Nanobody recognition of an archaeal LEA type 2 family protein

A tryptophan on a helix, close to the exposed edge of a β-strand, marks the binding site on this archaeal LEA type 2 family protein.

Target sequence: MITGFSILNVEGKIDSSDALARQRFPRLNINIDKVSTAGAKLDVEYTFEADYHDGETKDSKRIGHIKLNGVVEVTESKDETTKVLEKWNKDHVLPINLAEEIINGLNFRCSATGTLVAYSLGLIPPLVISTTKIQEGPQNK

Starting nanobody sequence: QVQLVESGGALVQPGGSLRLSCAASGFTVRDEYMRWYRQAPGKEREWVAGMQGKFGIGSYEDSVKGRFTISRDDARNTVYLQMNSLKPEDTAVYYCNVLDEGQYWGQGTQVTVSS

Numbering is sequential along each chain and follows no antibody scheme. The tryptophan, target Trp88, meets binder Ser59 in the CDR2 loop. This loop also pairs with the target strand at Ile30 and Ile32 and covers a helical patch made of target Ile96, Ala99, Glu100 and Ile103. All structures and binding changes here are computed from modelled interfaces, not measured.

Each mutant is made from the baseline, the best design so far, and compared with it.

1. G58K adds a side chain to binder Gly58, whose backbone hydrogen-bonds to those of target Ile30 and Ile32. The mutation is predicted to be beneficial and enters the baseline. Lys58 preserves the pairing and adds a hydrogen bond to target Asn29, suggesting that a flexible, polar side chain suits this face of the strand.

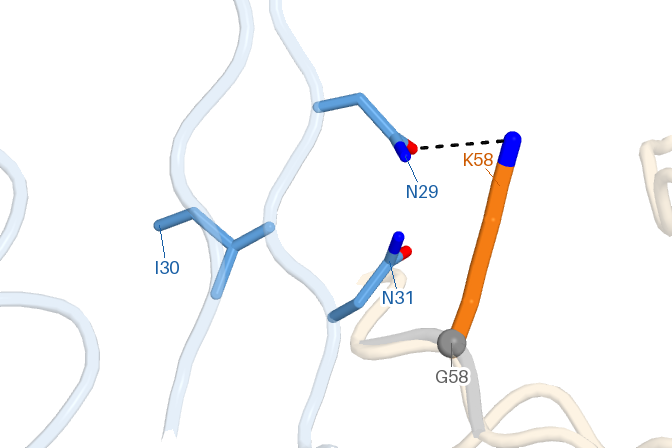
G58K, with the old side chain in gray, the new one in orange, and target Asn29, Ile30 and Asn31 in blue. In every panel, a dashed line is a polar contact in that particular model; a bond that most other predictions lack is treated as absent in the text.

2. F55I replaces the binder ring that rests on target Ala99, Glu100 and Ile103. The mutant is a poorer predicted binder and is dropped. Ile55 touches the same three residues, so the cost may lie in how its β-branched shape fits the helix.

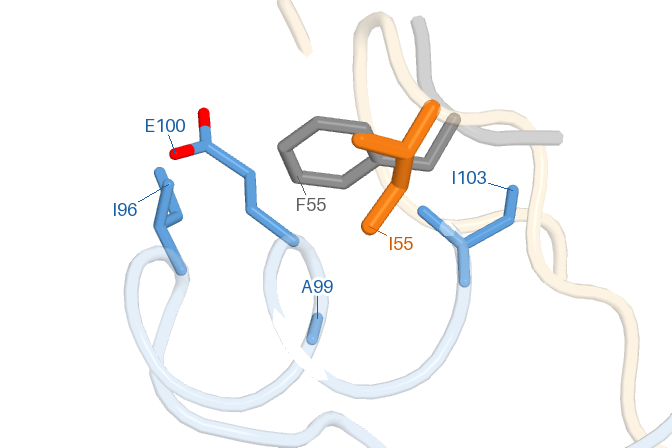
F55I beside target Ile96, Ala99, Glu100 and Ile103.

3. F55L puts leucine in place of the same ring on the target helix. The predicted effect is neutral, and Phe55 stays. Leu55 keeps the ring's partners and also reaches target Ile96, so aromaticity appears dispensable.

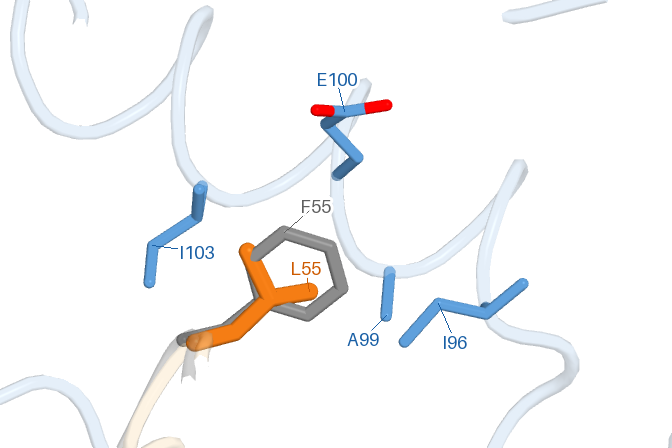
F55L beside target Ile96, Ala99, Glu100 and Ile103.

4. K58Y exchanges the binder lysine that hydrogen-bonds to target Asn29. It is predicted to be deleterious. Tyr58 retains that bond and the backbone pairing while lying against target Asn29 and Asn31, so the contacts do not explain the loss. Lysine's charge or flexibility may matter.

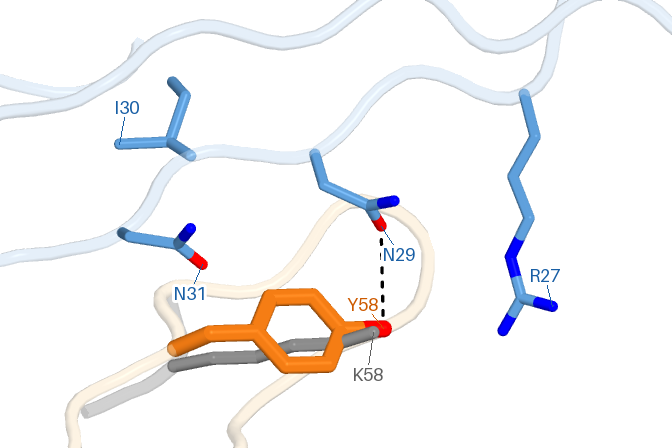
K58Y with target Arg27, Asn29, Ile30 and Asn31.

5. L99T shortens binder Leu99, a CDR3 residue touching target Asp91. The result is a poorer predicted binder. Thr99 makes no lasting contact, probably because it cannot reach across the gap.

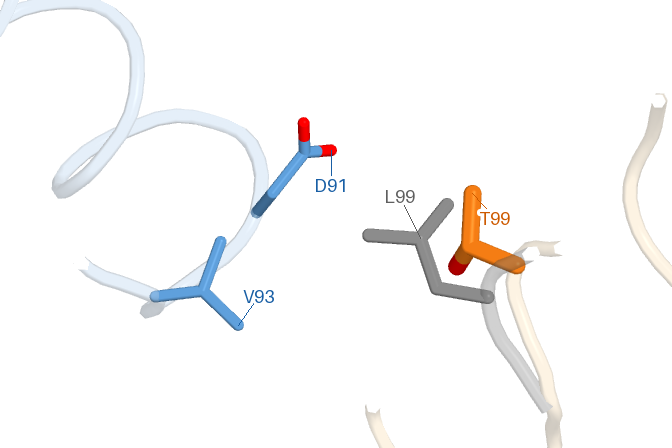
L99T near target Asp91 and Val93.

6. I57W enlarges binder Ile57, which sits among target Ile32, Ala99 and Ile103. The mutation is predicted to be strongly deleterious. Trp57 gains target Ile30 and Trp88 but leaves Ala99. The indole may be too bulky to settle between strand and helix, despite its added partners.

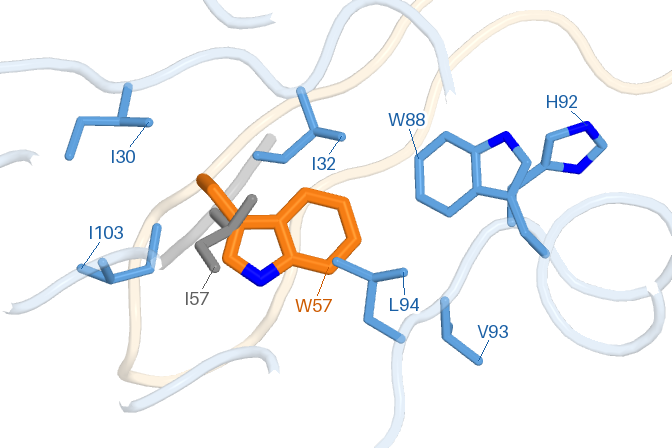
I57W among target residues including Ile30, Ile32, Trp88 and Ile103.

7. I57Y places a phenol where the same isoleucine meets target Ile32, Ala99 and Ile103. This mutant is a better predicted binder and becomes the baseline. Tyr57 keeps those contacts and hydrogen-bonds to the backbone of target Leu94, while binder Gln52 loses its own bond there. A single ring probably fits the hydrophobic space while carrying its hydroxyl to a polar partner.

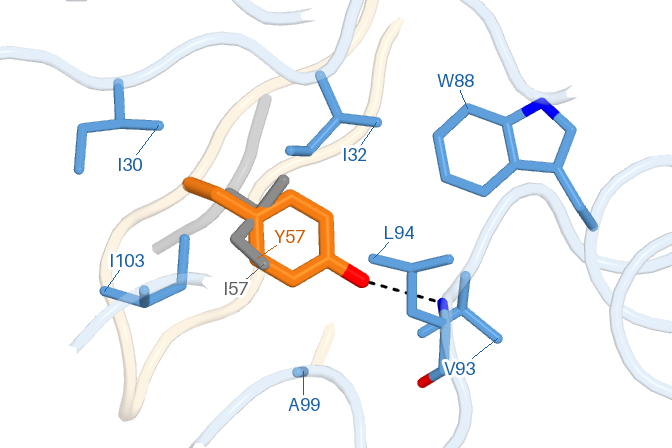
I57Y among target residues including Ile32, Leu94, Ala99 and Ile103.

8. E101V removes the charge of binder Glu101, a CDR3 residue with no persistent target contact. The change is predicted to be neutral and is not kept. Val101 finds no partner either, as expected for a position outside the interface.

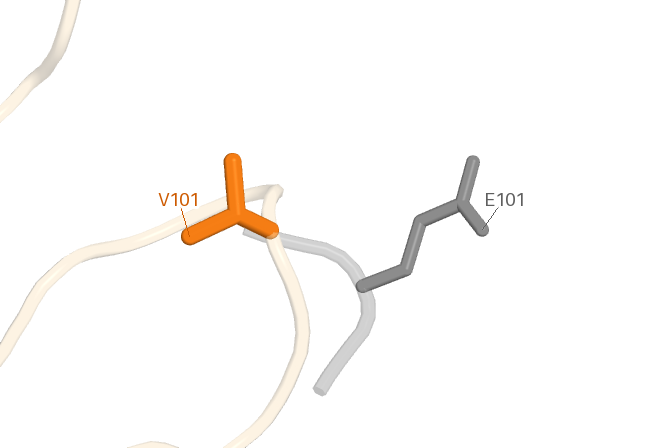
E101V, with the old binder laid onto the new pose and no target residue near enough to draw.

9. E32Y introduces a ring at binder Glu32 in CDR1, which has no regular partner on the target. The mutant is neither a better nor a poorer predicted binder, and Glu32 remains. Tyr32 also forms no stable contact, so its larger surface apparently goes unused.

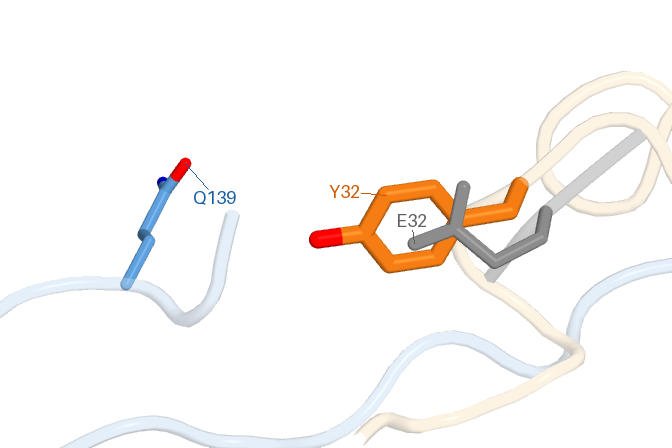
E32Y with target Gln139.

10. S59G strips the side chain from binder Ser59, which lies against target Trp88. A far poorer predicted binder results. The nanobody can no longer be placed reliably on the target, so its contacts cannot be read. Glycine may both remove the tryptophan contact and loosen the backbone beside the strand pairing.

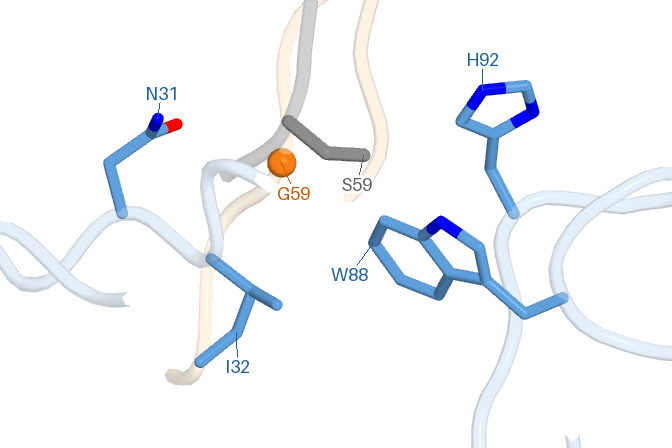
S59G with target Asn31, Ile32, Trp88 and His92.

11. F55L is now made alongside binder Tyr57, where Phe55 touches target Ile96, Ala99, Glu100, Ile103 and Thr132. Here it is predicted to be beneficial and joins the baseline. Leu55 keeps the helical contacts but not Thr132, and binder Lys58 settles against target Asn29. Because the same mutation is neutral with Ile57, the two positions appear coupled, perhaps through the helix surface they share.

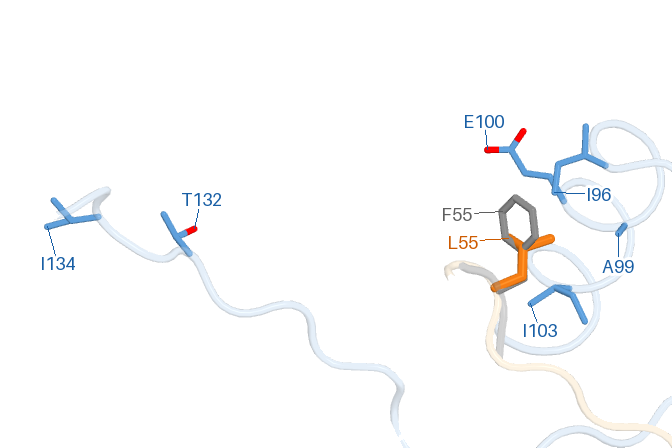
F55L with target Ile96, Ala99, Glu100, Ile103, Thr132 and Ile134.

12. Y33R replaces binder Tyr33, which covers target His92 and Val93 and hydrogen-bonds to the His92 backbone. The mutant is a poorer predicted binder. Arg33 keeps only the Val93 contact and approaches target Lys87, while binder Leu55 loses target Ile103. Charge repulsion and the lost hydrogen bond are both plausible costs.

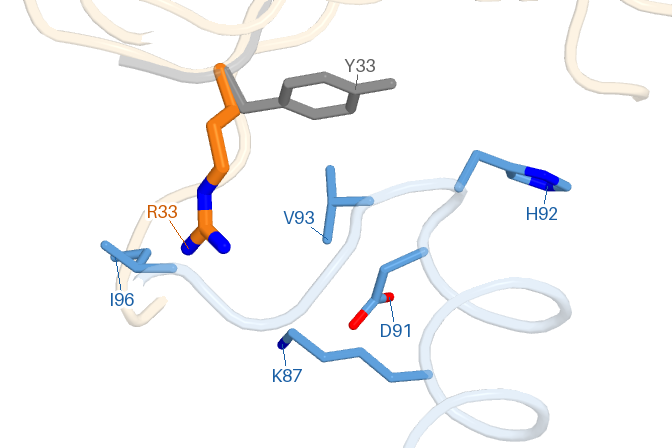
Y33R near target Lys87, Asp91, His92, Val93 and Ile96.

13. L55R brings a charge to binder Leu55, which lies on target Ile96, Ala99, Glu100 and Ile103. Its predicted effect is severely deleterious. Arg55 only grazes Ile103 and forms no salt bridge with Glu100. Binder Tyr57 gains contacts with target Trp88, Leu94 and Ala99, but these apparently cannot make up for the lost nonpolar cover on the helix.

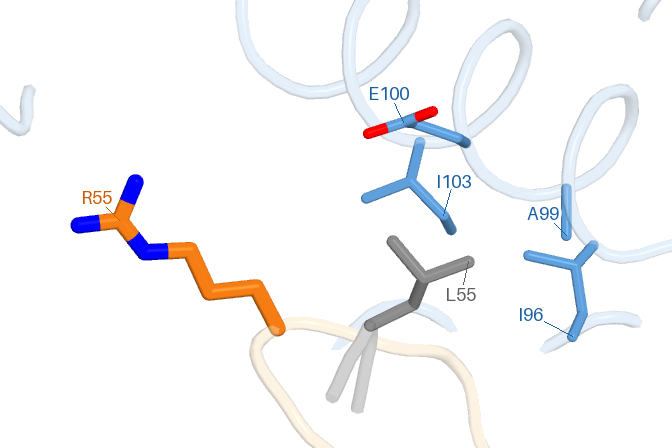
L55R beside target Ile96, Ala99, Glu100 and Ile103.

14. K58F substitutes a nonpolar ring for binder Lys58, which both rests on target Asn29 and hydrogen-bonds to it. The mutation is predicted to be deleterious. Phe58 retains only the backbone pairing, and binder Leu55 parts from target Ile103. Together with K58Y, this suggests that the polar strand face prefers a flexible amine to a ring.

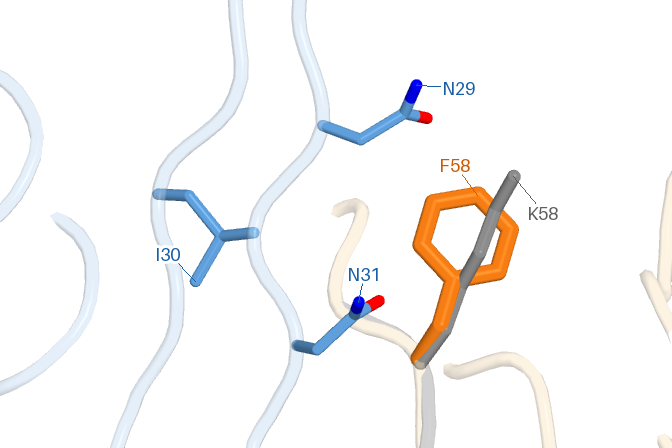
K58F with target Asn29, Ile30 and Asn31.

15. G56T adds a branched side chain to binder Gly56, which just brushes target Ile30. This gives a poorer predicted binder. Thr56 remains marginal, while binder Leu55 loses target Ile103 and binder Lys58 loses its packing against target Asn29. Glycine may permit a loop shape that positions both neighbours.

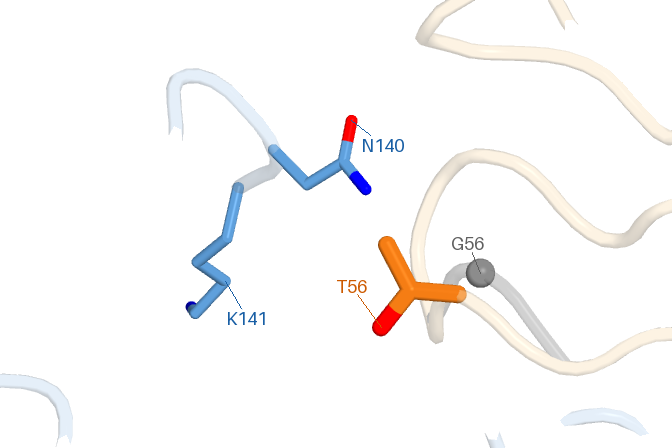
G56T with target Asn140 and Lys141.

16. Q52V alters binder Gln52, now only in faint contact with target Ile96. The mutant is a much poorer predicted binder. Val52 skims target Val93 and the nanobody shifts. Binder Arg35 loses its hydrogen bond to the backbone of target Asp91, and binder Lys58 its packing against target Asn29. Gln52 may therefore support the binding geometry despite touching so little.

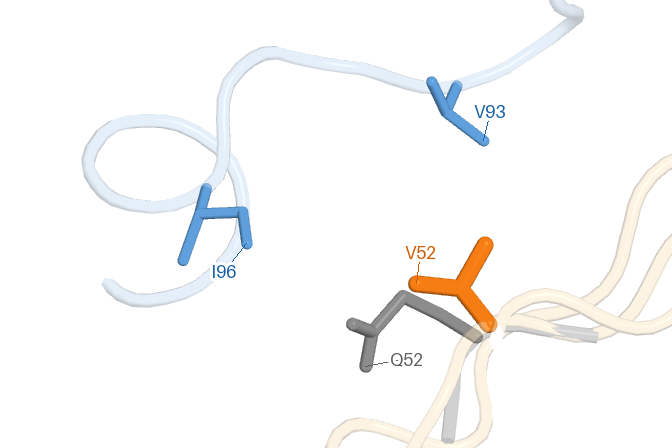
Q52V near target Val93 and Ile96.

The best design is mutant 11, which carries F55L/I57Y/G58K. It is a far better predicted binder than the starting nanobody, and its interface is modelled with confidence.

Final sequence: QVQLVESGGALVQPGGSLRLSCAASGFTVRDEYMRWYRQAPGKEREWVAGMQGKLGYKSYEDSVKGRFTISRDDARNTVYLQMNSLKPEDTAVYYCNVLDEGQYWGQGTQVTVSS

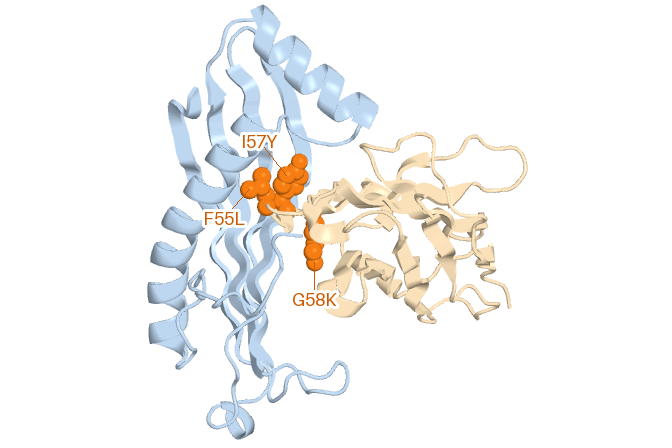
The final complex, with the target in pale blue, the binder in pale orange and the F55L/I57Y/G58K side chains as orange spheres.

The predictions favor an interface carried by CDR2, with its backbone paired to target Ile30 and Ile32. They prefer lysine at binder position 58 to reach target Asn29, and tyrosine at 57 to combine hydrophobic packing with a hydrogen bond to the target Leu94 backbone. Once that tyrosine is present, leucine at 55 best suits the helical patch. Binder Ser59 is worth keeping against target Trp88, as are binder Gly56 and Gln52, which probably shape the loop. Outside CDR2, the target loop from Asp91 to Val93 favors the ring and hydroxyl of binder Tyr33 and the reach of binder Leu99.

On the binder, the predictions argue against arginine at 33 or 55, isoleucine at 55, tryptophan at 57, aromatic rings at 58, β-branched residues at 52 or 56, and shorter side chains at 59 or 99. The mutations tried at 32 and 101 make little predicted difference.